Editing a nanobody against a helix-turn-helix regulator

A surface crowded with charged and polar side chains is hard to grip: any group that a binder pulls away from water needs a new partner in return. This is the problem posed by the target, a helix-turn-helix transcriptional regulator from Erysipelothrix. All structures and effects on binding here are a prediction model's best guesses, not measurements.

Target sequence: MELKPLLSVVSDYVNDEIDRNNYTQRQFAKISGISQSTLVKIVSHDEKAGINSRSIDTLLKNTNTSLTELFEKYGEYK

Starting nanobody: EVQLQASGGGLVQAGGSLRLSCAASRSISELYLFGWYRQAPGKQRELVASITRRGNTYYPDSVKGRFAISRDNAENTVYLQMNSLKPEDTAVYYCNTRMPGVPDFWGQGTQVTVSS

In silico complex, binder last:
């Protein structure tokens, strides 16, 4: 089993959530509790941006999910 | 399968402009994210521009204000307009597309060389 990098998994999740719910980035930043600037880096898959693990924790808590759940859905190439 | 073809690279003097194209082999209207990345010898690949399906763009500070990404769904093509080029922009430029649950699709690179 080959797993994707954490940023790729979180990026896929966030993009999928925004798309399915027709959120703007501003709306999702509010829902997730992270700054718009951090959200843009996640959405854009900016690997060099240095995204803080605390921001990822906040995002997961506020959207009622976990890394385990995200890796189950987005963690492998299909 | 999606095949991506990057083109438009070349040699340009500092202060000049280039427009890169990334043509996809099939419809891109449902693809979530397109990105342009670059890699210079001995350096890590870095994102230089991205555009979402809804048209939201992102640029790192190193190129903000100089580079502009756009997409044309009818032509299945994504563009990168590079202005005010500097020698440090010299790299092989790659295009990429992502869709959740699907392997990343990468284009072949195109060389951009900026002379001083």
């Amino acid at each position: 089993m080959e797993l994707k990098p954490l940023l790729s998994v979180v990026s896929d999740y966030v993009n999928d959530e925004i798309d399915r719910n027709n959120y703007t980035q501003r709306q999702f930043a509010k829902i997730s509790g992270i700054s718009q600037s951090t959200l843009v880096k996640i959405v854009s898959h900016d690997e060099k941006a240095g995204i803080n693990s605390r921001s990822i924790d906040t995002l997961l808590k506020n959207t009622n999910t976990s890394l385990t759940e995200l890796f189950e859905k987005y963690g492998e190439y299909k | 399968e999606v095949q991506l073809q990057a083109s438009g690279g070349g040699l340009v003097q500092a202060g000049g402009s280039l427009r890169l194209s990334c043509a996809a082999s099939r419809s891109i209207s449902e693809l979530y994210l397109f990105g342009w990345y670059r890699q210079a010898p001995g350096k890590q690949r870095e994102l230089v521009a991205s555009i979402t399906r809804r048209g939201n763009t992102y640029y790192p500070d190193s190129v903000k204000g100089r580079f502009a990404i756009s997409r044309d769904n009818a032509e299945n093509t994504v563009y990168l307009q590079m202005n005010s080029l500097k020698p440090e922009d010299t790299a092989v430029y790659y295009c990429n597309t992502r869709m959740p649950g699907v392997p990343d699709f990468w284009g072949q690179g195109t060389q951009v060389t900026v002379s001083s």

Numbering is sequential along each chain, not by an antibody scheme. Edits are always in the binder, whose variable loops are CDR1, CDR2 and CDR3. Each design is made from, and compared with, the best so far, called the parent.

1. Problem: How does V102Y alter the interaction with the target? Solution: The predicted interaction is enhanced, and this design becomes the parent. The starting nanobody has no reliable placement, whereas Tyr102 in CDR3 rests against the target's C-terminal Lys78. An aromatic ring plausibly offers the lysine's hydrocarbon stretch more surface than valine can.

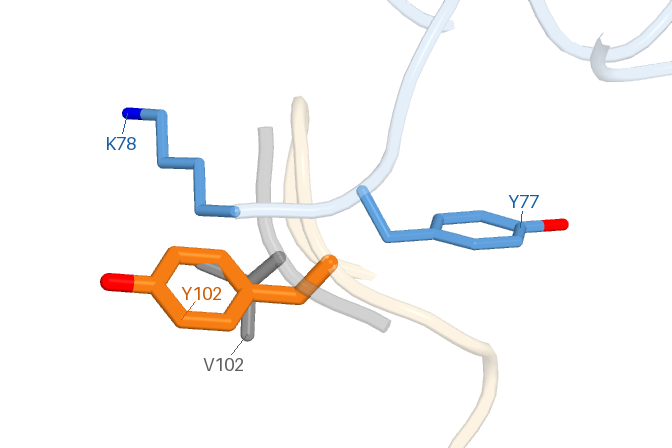
V102Y beside target Tyr77 and Lys78, with the old side chain gray, the new one orange and target residues blue. In every panel, a dashed line is a polar contact in that particular model; the discussion ignores those that don't recur across predictions.

2. Problem: Should Y32N+R54Y+P100V bind worse than the parent? Solution: Yes, far worse by prediction, so the parent stays. In the parent, Tyr32 in CDR1 lies against target Asn15 and Asp19, hydrogen bonding to the latter. Arg54 in CDR2 grazes target Ile18, Asp19, Asn22 and Tyr23, and Pro100 in CDR3 sits on target Asp12, Asp16 and Tyr74. The variant cannot be placed reliably, and with all three loops changed, no single edit can be blamed.

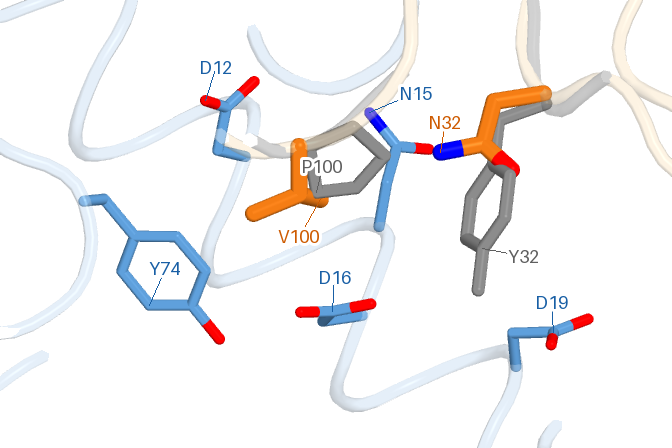
P100V and Y32N overlaid on the parent's pose, near target Asp12, Asn15, Asp16, Asp19 and Tyr74.

3. Problem: True or false: L33A+R98Y binds less tightly than the parent. Solution: True; predicted binding is far weaker, and the design is dropped. Leu33 in CDR1 rests on target Ser44, while Arg98 in CDR3 forms a salt bridge with target Asp12 and a hydrogen bond to His45. Alanine shortens the first side chain and tyrosine removes the second's charge; either could explain why the model finds no convincing pose.

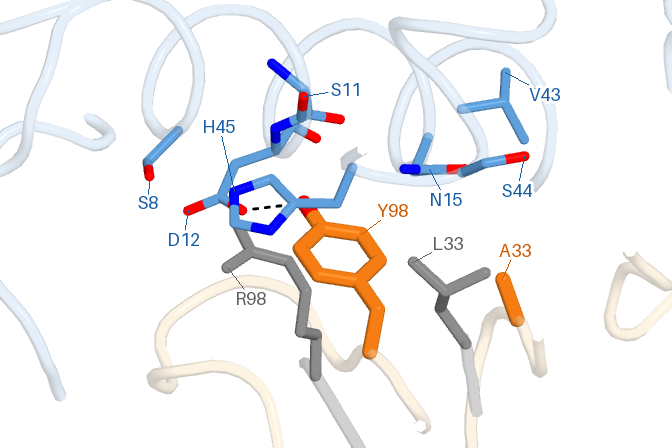
R98Y and L33A near target Asp12, Ser44 and His45.

4. Problem: What does L33I+N56M do to the interaction? Solution: It is greatly diminished in the model, with no dependable pose, and the parent stands. Isoleucine branches closer to the backbone than leucine and may fit poorly against target Ser44. Methionine replaces the polar CDR2 residue Asn56, which rests on target Gln25. Mild as both edits look, either may be responsible.

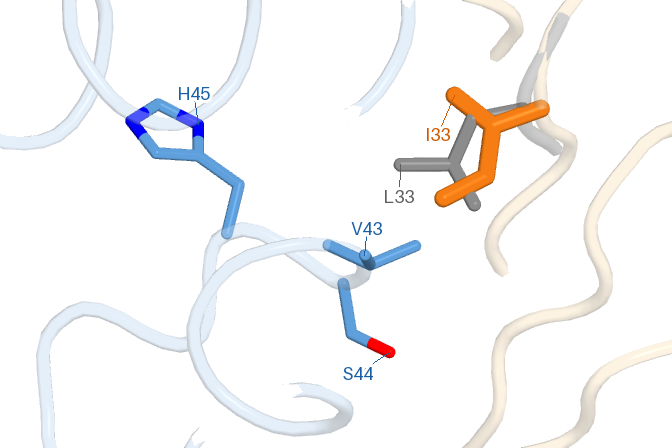
L33I near target Val43, Ser44 and His45.

5. Problem: Is Y32N+R54K+R98T likely to bind worse than the parent? Solution: Yes, it is expected to bind far worse and is discarded. Lysine preserves the charge at binder position 54, but Asn32 removes the ring that lies on target Asn15 and Asp19, and Thr98 cannot form a salt bridge with target Asp12. Both designs that replace Arg98 lack a reliable pose, which suggests it matters, though neither isolates it.

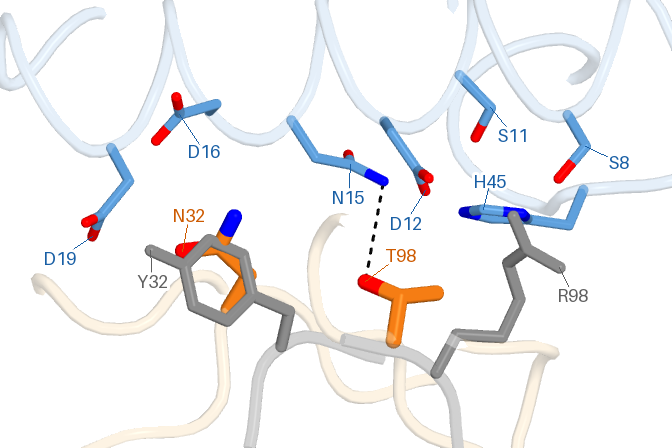
R98T and Y32N near target Asp12, Asn15, Asp19 and His45.

6. Problem: True or false: Y32S+D104E weakens binding. Solution: False; it is predicted to bind more tightly and becomes the parent. Ser32 only brushes target Asn15 and Asp19, giving up tyrosine's packing and hydrogen bond. In CDR3, Asp104 has no lasting contact, while the longer Glu104 just reaches target His45. These contacts do not explain the gain, but they show that the ring at position 32 is dispensable.

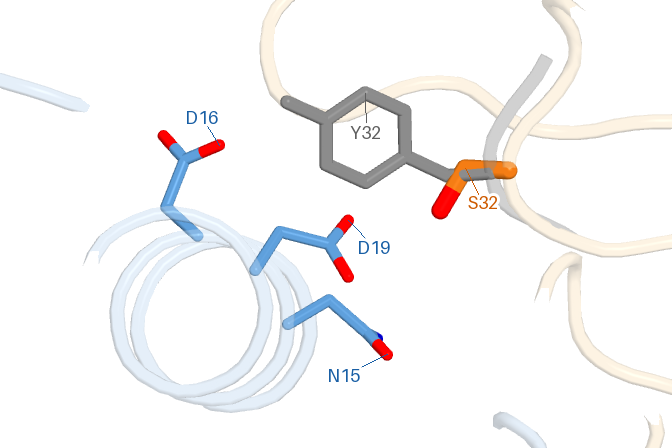
Y32S near target Asn15, Asp16 and Asp19.

7. Problem: How does I28L+R54N affect the interaction? Solution: The modelled interaction is diminished, so the parent is kept. CDR1 position 28 makes no sustained target contact with either side chain. Arg54 skims target Asp19, Asn22, Tyr23 and Thr24, whereas Asn54 loses touch. Arginine's reach and its charge near Asp19 may be what is missed, although an indirect effect of Leu28 remains possible.

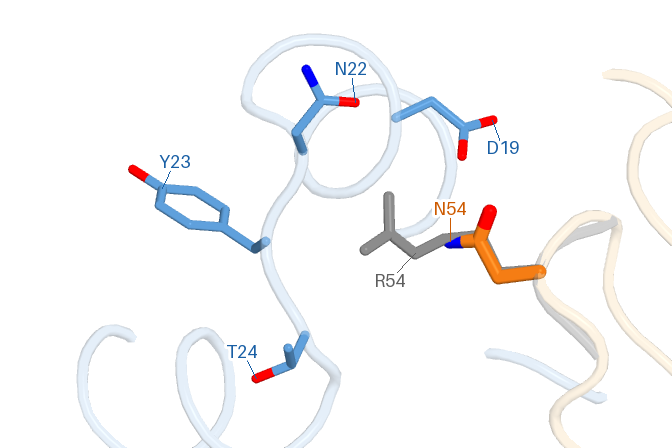
R54N near target Asp19, Asn22, Tyr23 and Thr24.

8. Problem: Should G101L+P103G bind worse than the parent? Solution: No, it should bind better by prediction, and it becomes the parent. In CDR3, Gly101 makes backbone hydrogen bonds to target Asp12 and Lys78. Leu101 keeps only the latter but adds packing against target Lys73 and Tyr74, while Gly103 loosens proline's contact with target Tyr77. Elsewhere, binder Ser32 gains a hydrogen bond to Asp19, Pro100 gains a backbone bond to Lys4, and framework Leu47 meets Ser44; Arg98 loses its hydrogen bond to His45. Leucine may supply useful nonpolar surface and glycine the flexibility to seat it, but their shares are unknown.

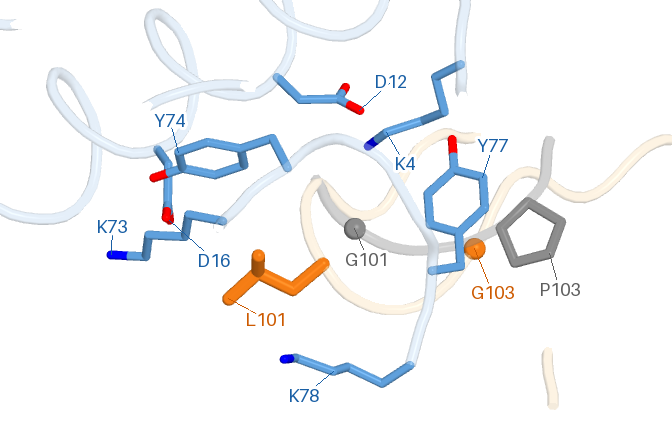
G101L and P103G near target Lys73, Tyr74, Tyr77 and Lys78.

9. Problem: True or false: R54D+P100K+L101E binds less tightly than the parent. Solution: True; computed binding is far poorer, with no trustworthy pose, and the parent remains. Arg54 now hydrogen bonds to target Asn22 and the backbone of Tyr23, a donor role that aspartate cannot fill. Glu101 puts a charge where leucine meets target Lys73 and Tyr74. Lys100 might seem to suit target Asp12 and Asp16, but any benefit is hidden in this combination.

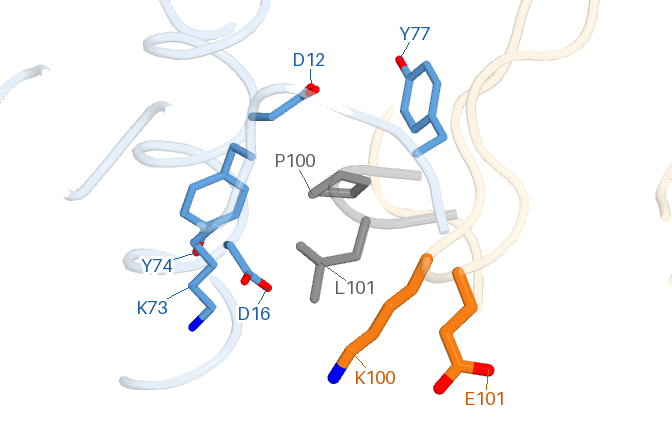
P100K and L101E overlaid on the parent's pose, near target Asp12, Asp16, Lys73 and Tyr74.

10. Problem: How does I28L+S29F+L101G change the interaction? Solution: The predicted interaction is sharply diminished, the pose becomes uncertain, and the design is dropped. Neither Ile28 nor Ser29 in CDR1 holds a target contact, while Gly101 removes the side chain lying on target Lys73 and Tyr74. Earlier parents tolerate Gly101, but they have Pro103, so the loop may now be too floppy. The CDR1 edits could also distort their own loop.

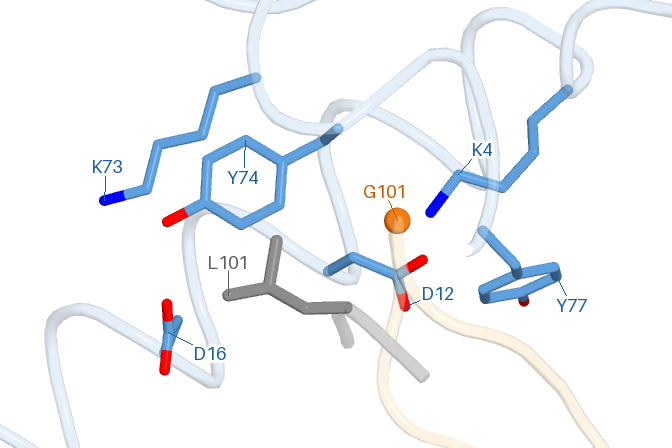
L101G overlaid on the parent's pose, near target Lys73, Tyr74 and Tyr77.

11. Problem: Would R54Q+Y58L+L101K bind worse than the parent? Solution: Yes, far worse in the model, which cannot place it reliably; the parent stays. Tyr58 in CDR2 spreads across target Val40, Lys41, Ser44 and Asp46 and hydrogen bonds to Asp46, whereas leucine has neither ring nor hydroxyl. Gln54 shortens the reach toward target Asn22, and Lys101 brings a like charge toward target Lys73. Any of these could contribute.

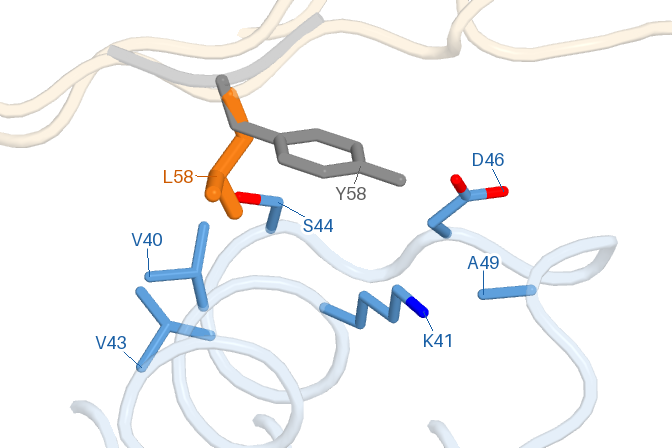
Y58L overlaid on the parent's pose, near target Val40, Lys41, Ser44 and Asp46.

12. Problem: True or false: S50N+N56T+Y58H loosens binding. Solution: True; it is predicted to bind far less tightly, has no settled pose, and is rejected. All three edits lie in CDR2. Ser50 fits against target Ser44 and hydrogen bonds to it, so asparagine may be too bulky. Thr56 changes the shape facing target Gln25, and His58 may fall short of target Asp46. Their effects cannot be separated.

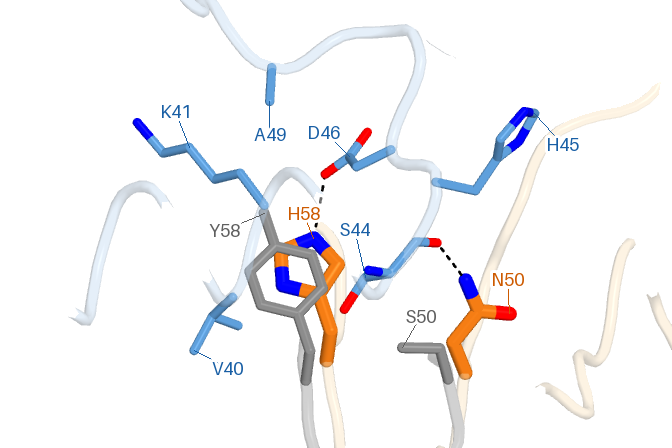
Y58H and S50N near target Val40, Lys41, Ser44 and Asp46.

13. Problem: What effect does S32V+S50T+Y102W have on the interaction? Solution: Predicted binding is essentially unaltered, and the parent is retained. Val32 trades a hydrogen bond to target Asp19 for packing on Asn15. Thr50 keeps a hydroxyl, along with the hydrogen bond and fit to target Ser44. Trp102 rests on target Lys78, which Tyr102 by now only grazes, and binder Arg54 gains packing on Tyr23. Small gains and losses may cancel.

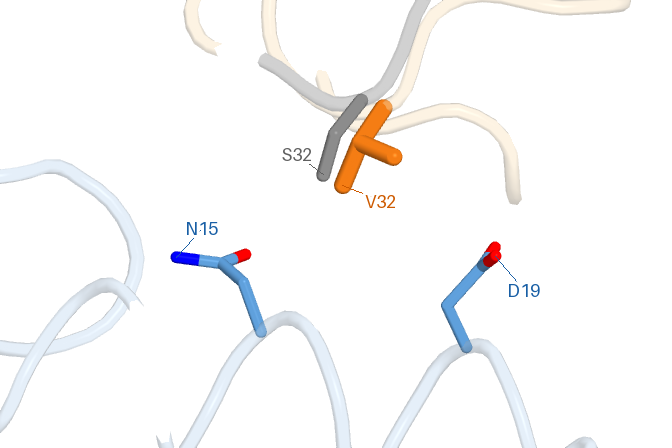
S32V near target Asn15 and Asp19.

14. Problem: Should S32N+M99R+P100A bind worse than the parent? Solution: No, it is expected to bind better and becomes the parent. Asn32 preserves the hydrogen bond to target Asp19, and Arg99 in CDR3, like methionine, only brushes target Tyr77. Ala100 still sits on target Asp12 and Asp16 but lacks the backbone bond to Lys4. Binder Arg54 adds packing on Tyr23 and a hydrogen bond to the Asn22 backbone, and Arg98 adds one to Ser8. Binder Arg53 loses its salt bridge to Asp19, and Tyr58 its contact with Lys41. The gain may come from this wider adjustment. Asn32, also present in designs 2 and 5, is evidently acceptable here.

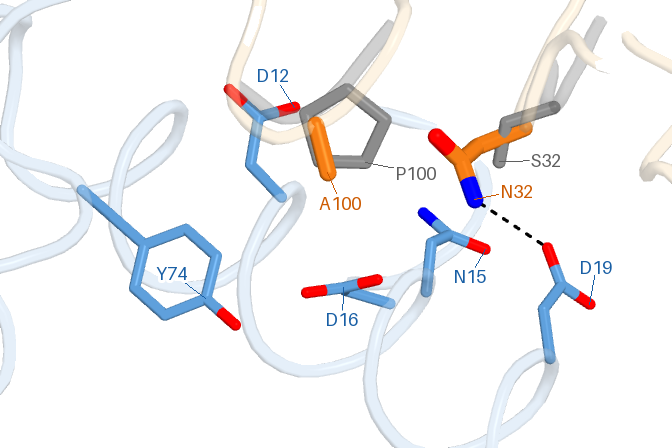
P100A and S32N near target Asp12, Asn15, Asp16 and Asp19.

15. Problem: True or false: S50A binds less tightly than the parent. Solution: True; predicted binding is far weaker, no reliable pose survives, and the parent stands. This lone edit removes just the hydroxyl that bonds to target Ser44. Since threonine is tolerated in design 13, while the designs with alanine or asparagine fare badly, the position probably needs a hydroxyl on a small side chain.

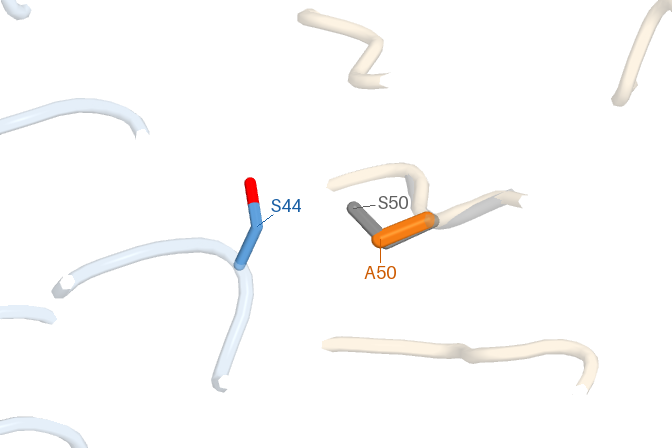
S50A overlaid on the parent's pose, beside target Ser44.

16. Problem: How does L33F+L101D+G103D alter the interaction? Solution: The computed interaction is greatly diminished, with no credible pose, so the parent is kept. Phenylalanine may crowd target Val43 and Ser44, where Leu33 fits. Asp101 gives up leucine's nonpolar contact with target Lys73, Tyr74 and Lys78, and Asp103 adds charge and restricts the backbone beside target Tyr77. The cause could be any or all of them.

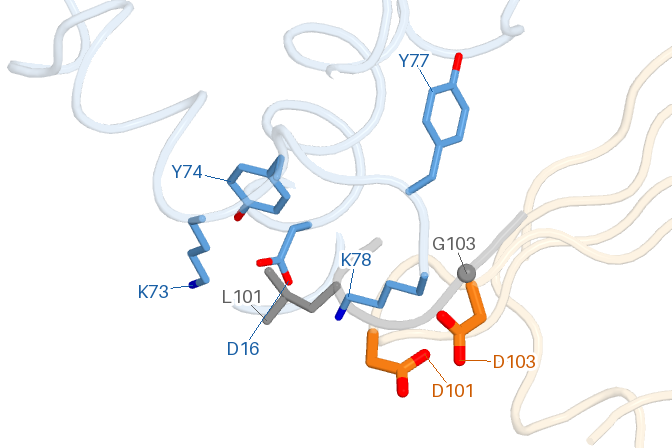
L101D and G103D near target Lys73, Tyr74, Tyr77 and Lys78.

The best overall is design 14, which differs from the start by Y32N+M99R+P100A+G101L+V102Y+P103G+D104E. It is predicted to bind far better than the start, with moderate confidence in its interface.

Final sequence: EVQLQASGGGLVQAGGSLRLSCAASRSISELNLFGWYRQAPGKQRELVASITRRGNTYYPDSVKGRFAISRDNAENTVYLQMNSLKPEDTAVYYCNTRRALYGEFWGQGTQVTVSS

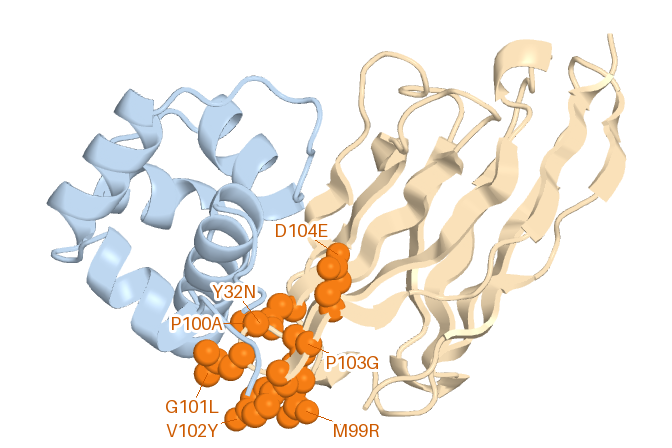
The final complex, with the target pale blue, the binder pale orange and side chains that differ from the start as orange spheres.

For this target, the predictions favor a small hydroxyl side chain at binder position 50, bonded to target Ser44; this has the most direct support. Around it, they favor binder Leu33 on target Val43 and Ser44, and binder Tyr58 across target Val40, Ser44 and Asp46. The binder's framework extends this patch, with Tyr37 hydrogen bonding to target His45, and Arg45 and Glu46 pairing with target Glu47 and Lys48, though these go untested.

They also favor long, positive hydrogen bond donors: binder Arg98 for target Asp12, Ser8 and Tyr77, and binder Arg54 for target Asn22 and Tyr23. The target's C-terminal stretch suits leucine at binder position 101, next to a flexible Gly103, and an aromatic ring at 102 against Lys78. Binder position 32 is more forgiving, with serine or asparagine able to bond to target Asp19, and position 100 accepts compact alanine or proline.

The predictions argue against removing the hydroxyl at binder position 50. More tentatively, since those edits come in groups, they argue against replacing Arg54 or Arg98, reshaping Leu33 or Tyr58, and placing a charge at position 101.